# Interface mutations in an antibody Fv designed against a Rhodospirillales carrier domain

The starting design was an antibody Fv whose heavy chain (HC) and light chain (LC) both met the target, a carrier domain-containing protein from Rhodospirillales. All structures and binding changes described here were computed rather than measured. Residues are numbered sequentially along each chain.

Target sequence: MENKKSVIPALIEFFHEELGVESAALAVDRSLFKSGLLQSIDFIMTVAFLEEEFVVSIPSEMREADKMDTIAQIAELIGALKP

Starting design: VH: QVQLQESGPGLVAPSQSLSITCTVSGFSLTSYNVNWVRQPPGKGLEWLGMILGDGVTRYNSALKSRLSISKDNSKSQVFLKMNSLHTDDTARYYCARDPLLYLDYWGQGTTVTVSS VL: DIVLTQSPASLSASVGETVTITCRASGNIEDLLAWYQQKQGKSPQLLVYYASRLADGVPSRFSGSGSGTQYSLKINSLQPDDFGSYYCQHPWNPGTFGGGTKLEIK

Backbone model:
């Protein structure tokens, strides 16, 4: 079974539609959590979204803002976890 | 109605600076990014840079030392400045709205000719 | 920086034909790719974004596809209004355009 959605567009839409992030605040390599653009609760919601949408399990040692603080980092992580 | 319109000097001498103004209507500069793109006569499109809603800027790495993008949110204006002009900088200059990393509305562009 | 290589550079075709234009990225761009049409003397217009999503008002005979580093724009049943230049773009790091494809009437 192949997931047709790519990580970056799906994540951008999730941030906009579910977390209310204005498009003007997003860039692929811009800090999401360390900058305060997104809150702790948003991080939890983002992890849940990624695991459900892409049918992956994010290792606990990777569930940190240092490792998932940009759209690029998240896409790389999810890409490595997908079959 | 979303509109963008560029206004520039037309003719500029080499080694001088270029200033172009993009005036927007129908959307807020705090809610959308704006990109600058140029096109030399008979050639393709070249991305110059962008300004995000919060004022953060990004630039084409080959041109970064000569470019400055700024804006005045209250006047709905975005500004492009390019220093140390060459004849190779002759082009049509566009501004474009960037809602979520794609350019959905473009201005009609303004032609800048760099010549002595 | 991502480099986009567009092919062919030019293409001649007749009304009613189907054509495909390709865009190759120097690294994985995760479908973050747009296609623009530019008619002679006019500003570019968005056709496709996120590799495969059709912009509002664009006829369904246009379609985008691809993944990773390989992307295509397909135009079914060419109309007279479709002739012009086509550009792919990756809008980040830096916002890079392909070299363009000129589609001319045969």
């Amino acid at each position: 079974m192949e997931n047709k959605k790519s990580v970056i567009p799906a994540l951008i839409e999730f941030f906009h539609e579910e977390l209310g992030v204005e498009s003007a605040a997003l860039a692929v390599d811009r800090s999401l959590f360390k900058s305060g653009l997104l809150q702790s609760i948003d991080f939890i919601m983002t992890v849940a979204f990624l695991e459900e949408e892409f049918v992956v399990s994010i290792p606990s040692e990777m569930r940190e803002a240092d490792k998932m603080d940009t759209i690029a980092q998240i896409a790389e992580l999810i890409g490595a976890l997908k079959p | 109605q979303v509109q963008l319109q560029e206004s520039g000097p037309g003719l500029v001498a080499p080694s001088q600076s270029l200033s172009i103004t993009c005036t927007v209507s129908g959307f807020s500069l705090t809610s959308y990014n704006v990109n600058w793109v140029r096109q030399p006569p008979g050639k393709g499109l070249e991305w110059l840079g962008m300004i995000l809603g919060d004022g953060v800027t990004r630039y084409n790495s080959a041109l970064k030392s000569r470019l400055s993008i700024s804006k005045d949110n209250s006047k709905s204006q975005v500004f492009l400045k390019m220093n140390s002009l060459h004849t190779d900088d002759t082009a049509r200059y566009y501004c474009a709205r960037d809602p979520l990393l794609y350019l959905d509305y473009w201005g009609q562009g303004t032609t800048v000719t760099v010549s002595s | 920086d991502i480099v986009l290589t567009q092919s062919p550079a030019s293409l001649s075709a007749s009304v009613g034909e189907t054509v495909t234009i390709t865009c190759r990225a120097s690294g994985n761009i995760e479908d973050l790719l747009a296609w623009y049409q530019q008619k002679q003397g006019k500003s570019p217009q968005l056709l496709v974004y996120y590799a495969s999503r059709l912009a509002d008002g664009v006829p369904s005979r246009f379609s985008g596809s691809g993944s990773g580093t390989q992307y295509s724009l397909k135009i079914n049943s060419l109309q007279p209004d479709d002739f012009g230049s086509y550009y792919c773009q990756h809008p980040w790091n830096p916002g890079t355009f392909g070299g363009g494809t000129k589609l001319e009437i045969k």

The HC lay over the stretch from target S23 to R30. HC S31 and P99 hydrogen-bonded through their backbones to S23, HC L100 rested against I12 and S23, and HC D54 and R58 formed salt bridges with R30 and D29, respectively. The LC covered target S6 to P9, paired its R53 with target E13, and placed its W92 across target A27 to D29. This design was the first parent sequence, a role that passed to any variant predicted to improve on the current parent.

## 1. HC R58F

With HC R58F, predicted binding deteriorated relative to the parent sequence. The CDR-H2 arginine had formed a salt bridge with target D29, which phenylalanine cannot do. The variant could not be placed reliably on the target, so any compensating contact by the ring remained unknown.

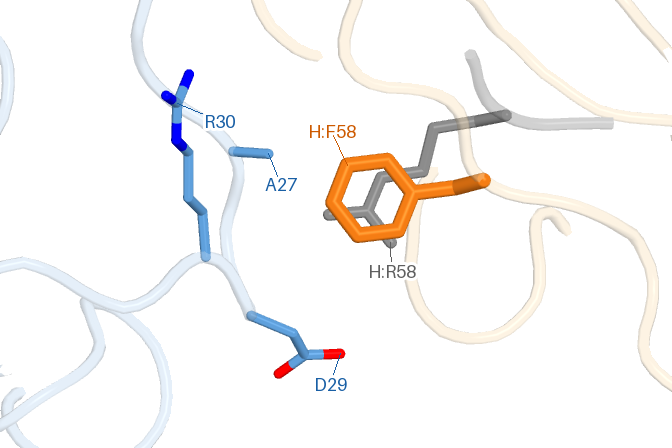
HC R58F near target A27, D29 and R30, with the old side chain gray, the new one orange and target residues blue. These views use one predicted model apiece and draw its polar contacts as dashes; the text goes by what most predictions agree on, which may be fewer bonds.

## 2. LC D31S

According to the model, LC D31S probably lowered affinity. The CDR-L1 aspartate had lain against target S6 and hydrogen-bonded to it. Serine is shorter and uncharged and may have held that bond poorly, although the variant's binding geometry was uncertain.

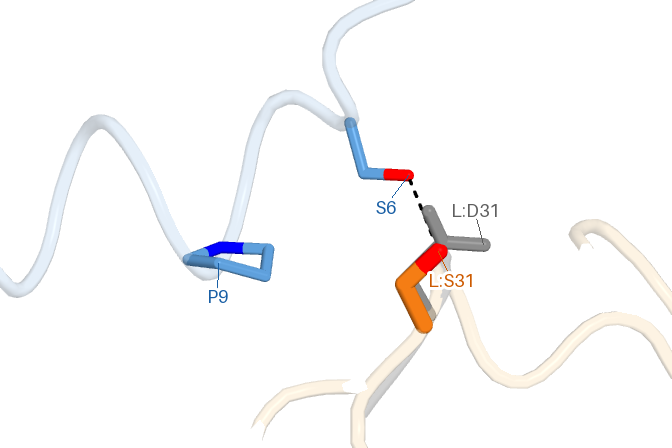
LC D31S beside target S6 and P9.

## 3. HC Y32S and L52I

For the variant combining HC Y32S and L52I, predicted affinity fell. Y32 in CDR-H1 had only grazed target S23 and A24, while L52 in CDR-H2 had leaned on target R30. Removing a ring or moving a side-chain branch could each disturb a loop, but no dependable complex emerged and the effects could not be separated.

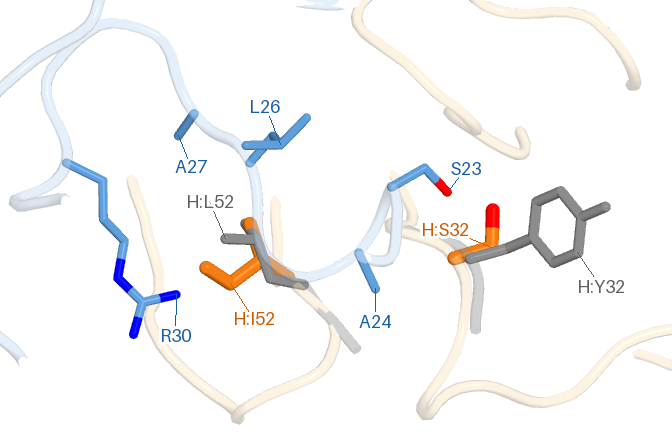
HC Y32S and L52I with target S23, A24, L26, A27 and R30.

## 4. HC L100H

The HC L100H variant was predicted to bind about as well as the parent sequence, which was retained. Histidine met target I12 and S23 just as the CDR-H3 leucine had, suggesting that a ring of comparable bulk could substitute in this arrangement of the interface.

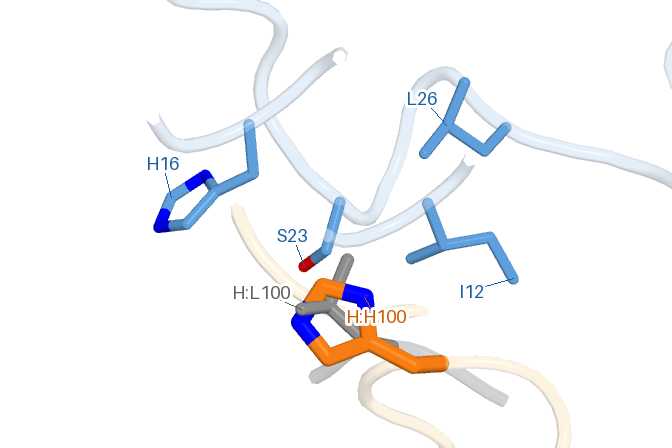
HC L100H among target I12, H16, S23 and L26.

## 5. HC unchanged, LC E30Q

LC E30Q weakened predicted binding. The CDR-L1 glutamate had hydrogen-bonded to the backbone of target V7 and contacted I8. Glutamine keeps the shape but loses the charge, so a carboxylate may be the better partner for this backbone, though the variant's placement was too uncertain to confirm it.

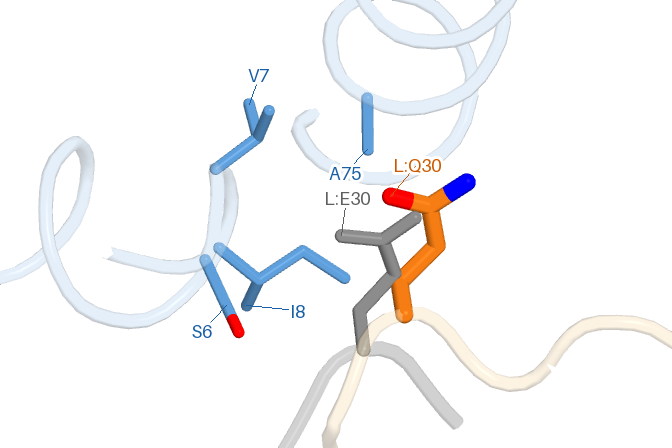
LC E30Q near target S6, V7, I8 and A75.

## 6. HC S31L and L52G

In the model, HC S31L with L52G probably reduced affinity. S31 in CDR-H1 had made a backbone hydrogen bond to target S23, and L52 had contacted target R30. The pair added bulk at one site and removed a side chain at the other. Without a trustworthy complex, neither could be singled out.

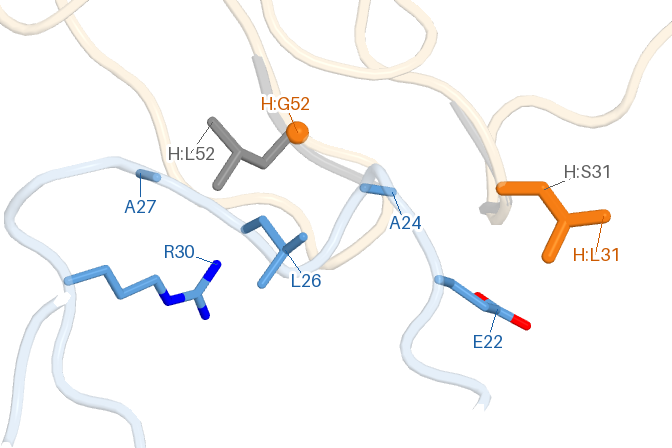
HC S31L and L52G laid onto the earlier design's pose, with target E22, A24, L26, A27 and R30.

## 7. LC E30V

Computed affinity dropped for the LC E30V variant, which found no well-defined position on the target. A valine side chain cannot reproduce the glutamate's hydrogen bond to the target V7 backbone. Hydrophobic character apparently did not compensate, even with target I8 nearby.

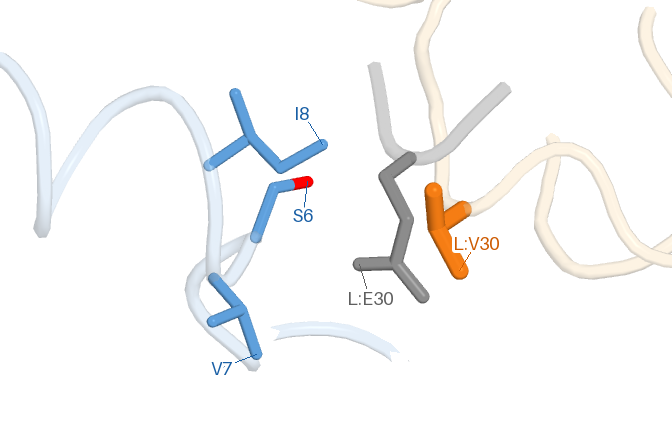
LC E30V beside target S6, V7 and I8.

## 8. HC P99V

The HC P99V variant was predicted to bind far better and became the parent sequence. The CDR-H3 proline had made a backbone hydrogen bond to target S23, whereas valine only brushed that residue. The gains lay elsewhere: HC N33 now hydrogen-bonded to the backbones of target S23 and L26, and HC S31 exchanged its bond to S23 for a backbone-to-backbone bond with A24. LC W92 lost some packing against target A27 and D29. Releasing proline's constraint on the backbone may have let the HC loops settle more favorably.

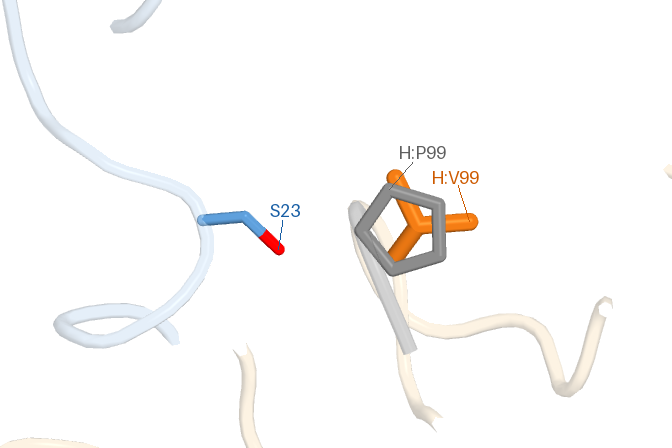
HC P99V next to target S23.

## 9. HC T30F

Predicted binding held steady with HC T30F, and the mutation was not kept. The CDR-H1 threonine had marginal contact with target E22 and A24, and phenylalanine with A24 alone. At the rim of the interface, the larger side chain seemingly had little to engage.

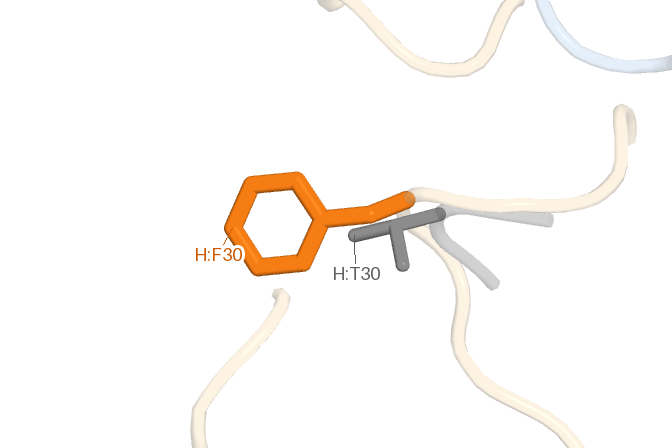
HC T30F, with no target residue close enough to be drawn.

## 10. HC R58Y and LC E30D

By the model's estimate, HC R58Y with LC E30D greatly raised affinity, and both entered the parent sequence. HC Y58 gave up the salt bridge to target D29 and lay against A27 and R30 instead. LC E30 had by now only packing contacts with target V7 and I8, whereas D30 hydrogen-bonded to both backbones and also touched S6. LC W92 gained a hydrogen bond to target D29.

The shorter acid plausibly set its carboxylate at a better distance from the backbone amides, but neither mutation was tested alone. The salt bridge at HC 58 was evidently dispensable in this setting, despite the earlier result with phenylalanine.

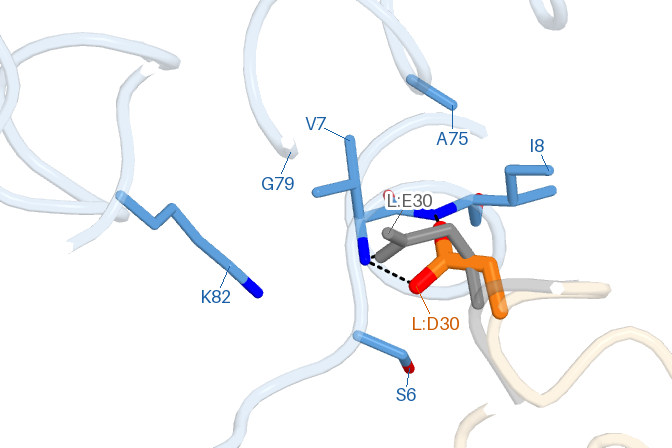
LC E30D with target S6, V7, I8, A75, G79 and K82.

## 11. LC W92G

For the LC W92G variant, predicted affinity rose, making it the new parent sequence. The CDR-L3 tryptophan had contacted target V28, D29 and A72 and hydrogen-bonded to D29, while glycine scarcely reached V28. Meanwhile, HC L101 gained contact with target L26. The bulky ring may have hindered a closer fit elsewhere, despite its own interactions.

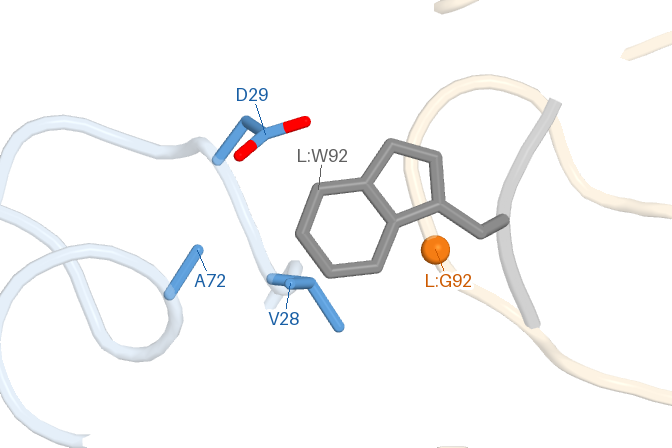
LC W92G near target V28, D29 and A72.

## 12. HC Y32F

HC Y32F was predicted to bind much like the parent sequence and was not adopted. Both rings only skimmed target S23 and A24, so the tyrosine hydroxyl appeared to contribute little.

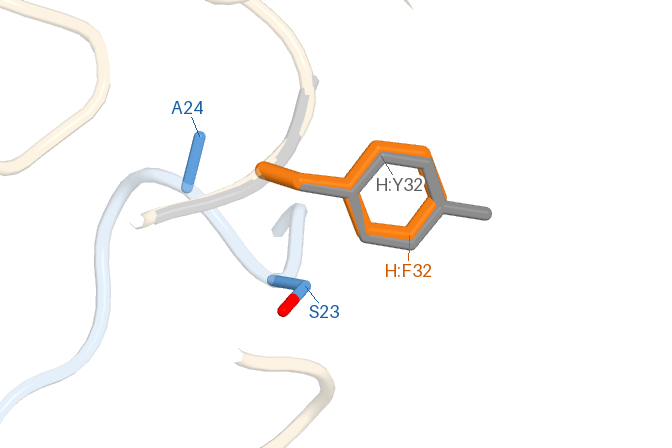
HC Y32F beside target S23 and A24.

## 13. HC L100H

Introduced into the current parent sequence, HC L100H worsened predicted binding. Histidine preserved the leucine's contacts with target I12, H16 and S23 and its backbone hydrogen bond to S23, but LC Y50 lost contact with I12. Since the mutation had been neutral earlier, the rearranged interface may have become more sensitive to side-chain shape around I12.

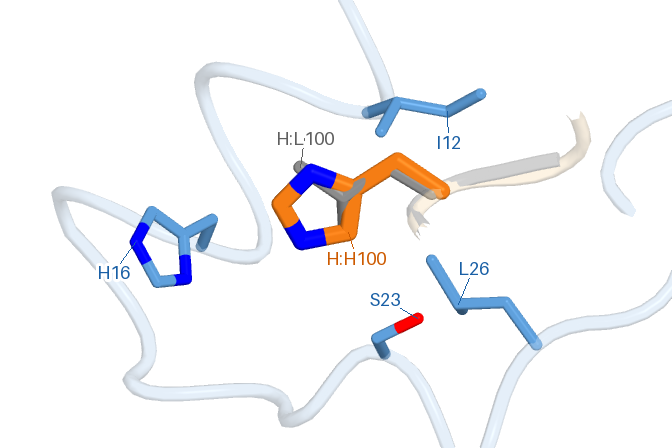
HC L100H with target I12, H16, S23 and L26.

## 14. LC P91I

The model suggested that LC P91I left affinity about unchanged, and the parent sequence stood. Proline and isoleucine at this CDR-L3 position each made minimal contact with target V28. HC L101 lost contact with target L26, and LC Y50 with target I12, so such losses did not always carry a penalty.

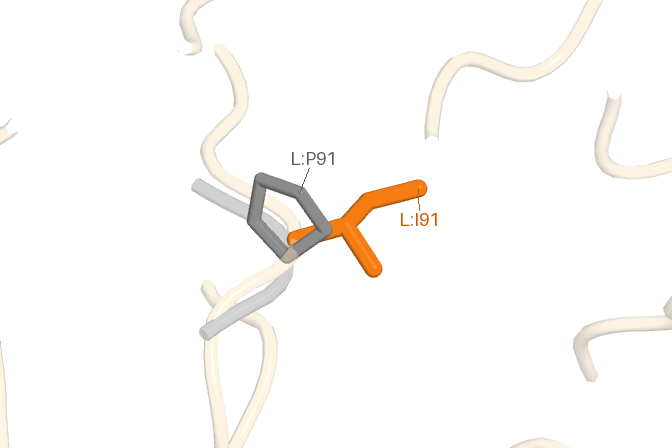
LC P91I, with no target residue near enough to be shown.

## 15. HC L52E and LC Y50F

For the variant carrying HC L52E and LC Y50F, predicted affinity fell steeply. HC E52 formed a salt bridge with target R30 but lost the leucine's contact with A27. LC F50, in CDR-L2, kept the tyrosine's contacts with target P9 and I12. Placing a charge in a partly nonpolar site, close to the acidic HC D54, may have been costly, although an effect of the missing hydroxyl could not be excluded.

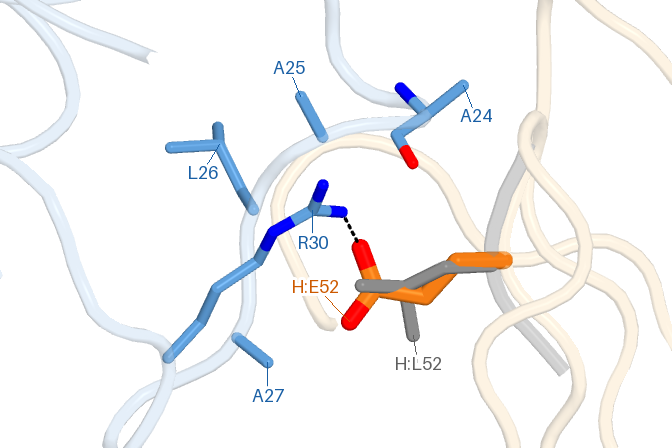
HC L52E among target A24, A25, L26, A27 and R30.

## 16. LC Y50H

The LC Y50H variant was predicted to bind less well. Tyrosine had spanned target P9 and I12, but histidine reached only P9. The smaller, more polar ring probably covered this hydrophobic face of the helix less effectively.

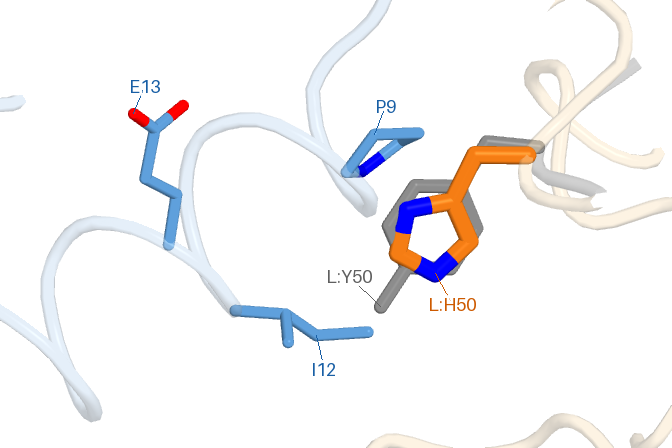
LC Y50H against target P9, I12 and E13.

## 17. HC S31K and L100T

Modelled binding declined with HC S31K and L100T. K31 kept the backbone bond to target A24 and added a salt bridge with E22. T100 still met target I12 and S23 and reached L26, but lost H16 and the backbone bond to S23. HC D98 also lost its bond to S23, and LC Y50 its contact with I12. These central losses may have outweighed the new ion pair, though the mutations were not separated.

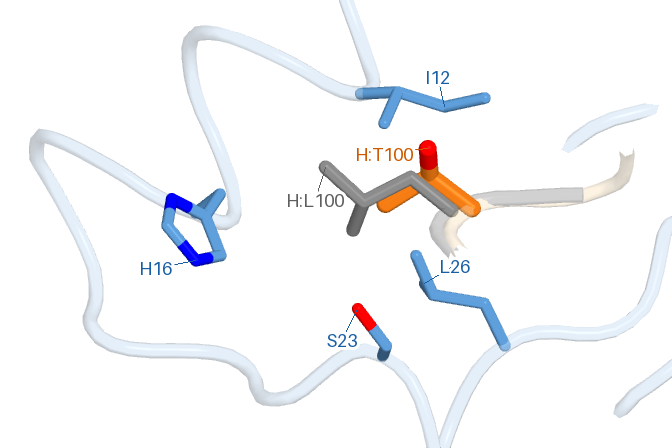
HC L100T with target I12, H16, S23 and L26.

## 18. LC D30A

LC D30A probably decreased affinity, according to the model. Aspartate had contacted target S6, V7 and I8 and hydrogen-bonded to the V7 and I8 backbones, whereas alanine retained only contact with I8. Together with the glutamine and valine variants, this pointed to a preference for a carboxylate.

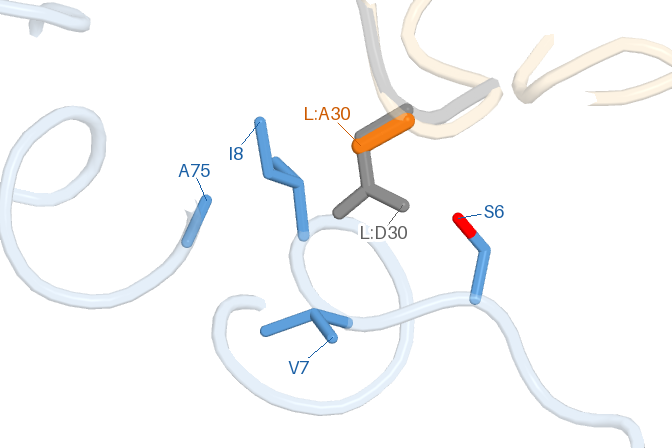
LC D30A near target S6, V7, I8 and A75.

## The resulting design and the target's preferences

The best design was variant 11, carrying HC R58Y and P99V with LC E30D and W92G. Its interface was modelled with confidence, and it was predicted to bind far better than the starting design.

Final sequence: VH: QVQLQESGPGLVAPSQSLSITCTVSGFSLTSYNVNWVRQPPGKGLEWLGMILGDGVTYYNSALKSRLSISKDNSKSQVFLKMNSLHTDDTARYYCARDVLLYLDYWGQGTTVTVSS VL: DIVLTQSPASLSASVGETVTITCRASGNIDDLLAWYQQKQGKSPQLLVYYASRLADGVPSRFSGSGSGTQYSLKINSLQPDDFGSYYCQHPGNPGTFGGGTKLEIK

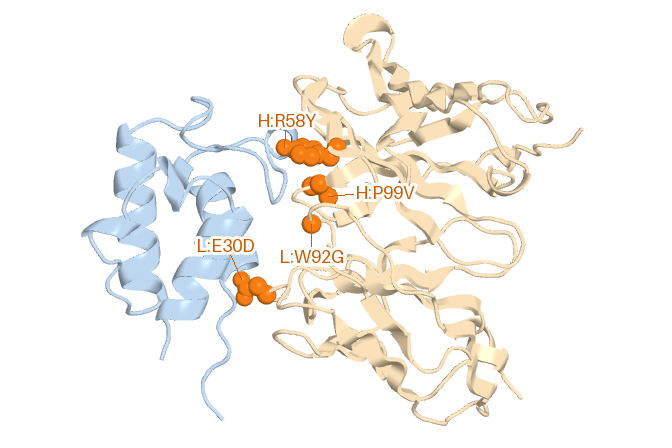
The whole final complex, with the target pale blue, the binder pale orange and side chains that differ from the start as orange spheres.

The predictions favored hydrogen bonding to two stretches of target backbone. At target S6 to I8, they preferred acidic residues at LC 30 and 31, with aspartate at both in the best design. At target S23 to L26, the bonds came from the HC N33 side chain and the backbones of HC S31, G53, D98 and L100, an arrangement favored with valine rather than proline at HC 99.

Between these stretches, the predictions favored hydrophobic cover for target P9, I12 and L26, supplied by LC Y50 and HC L100 and L101. HC L52 and Y58 covered target A27. Salt bridges from HC D54 to target R30 and LC R53 to target E13 were present at both the start and the end, but were not tested.

The changes to avoid, on these predictions, were removing the LC acids, placing smaller or more polar residues against target I12, and restoring tryptophan in place of glycine at LC 92. Adding phenylalanine at the peripheral HC 30 or 32 brought no predicted benefit, and both variants that gained a salt bridge at the expense of existing contacts were predicted to bind worse.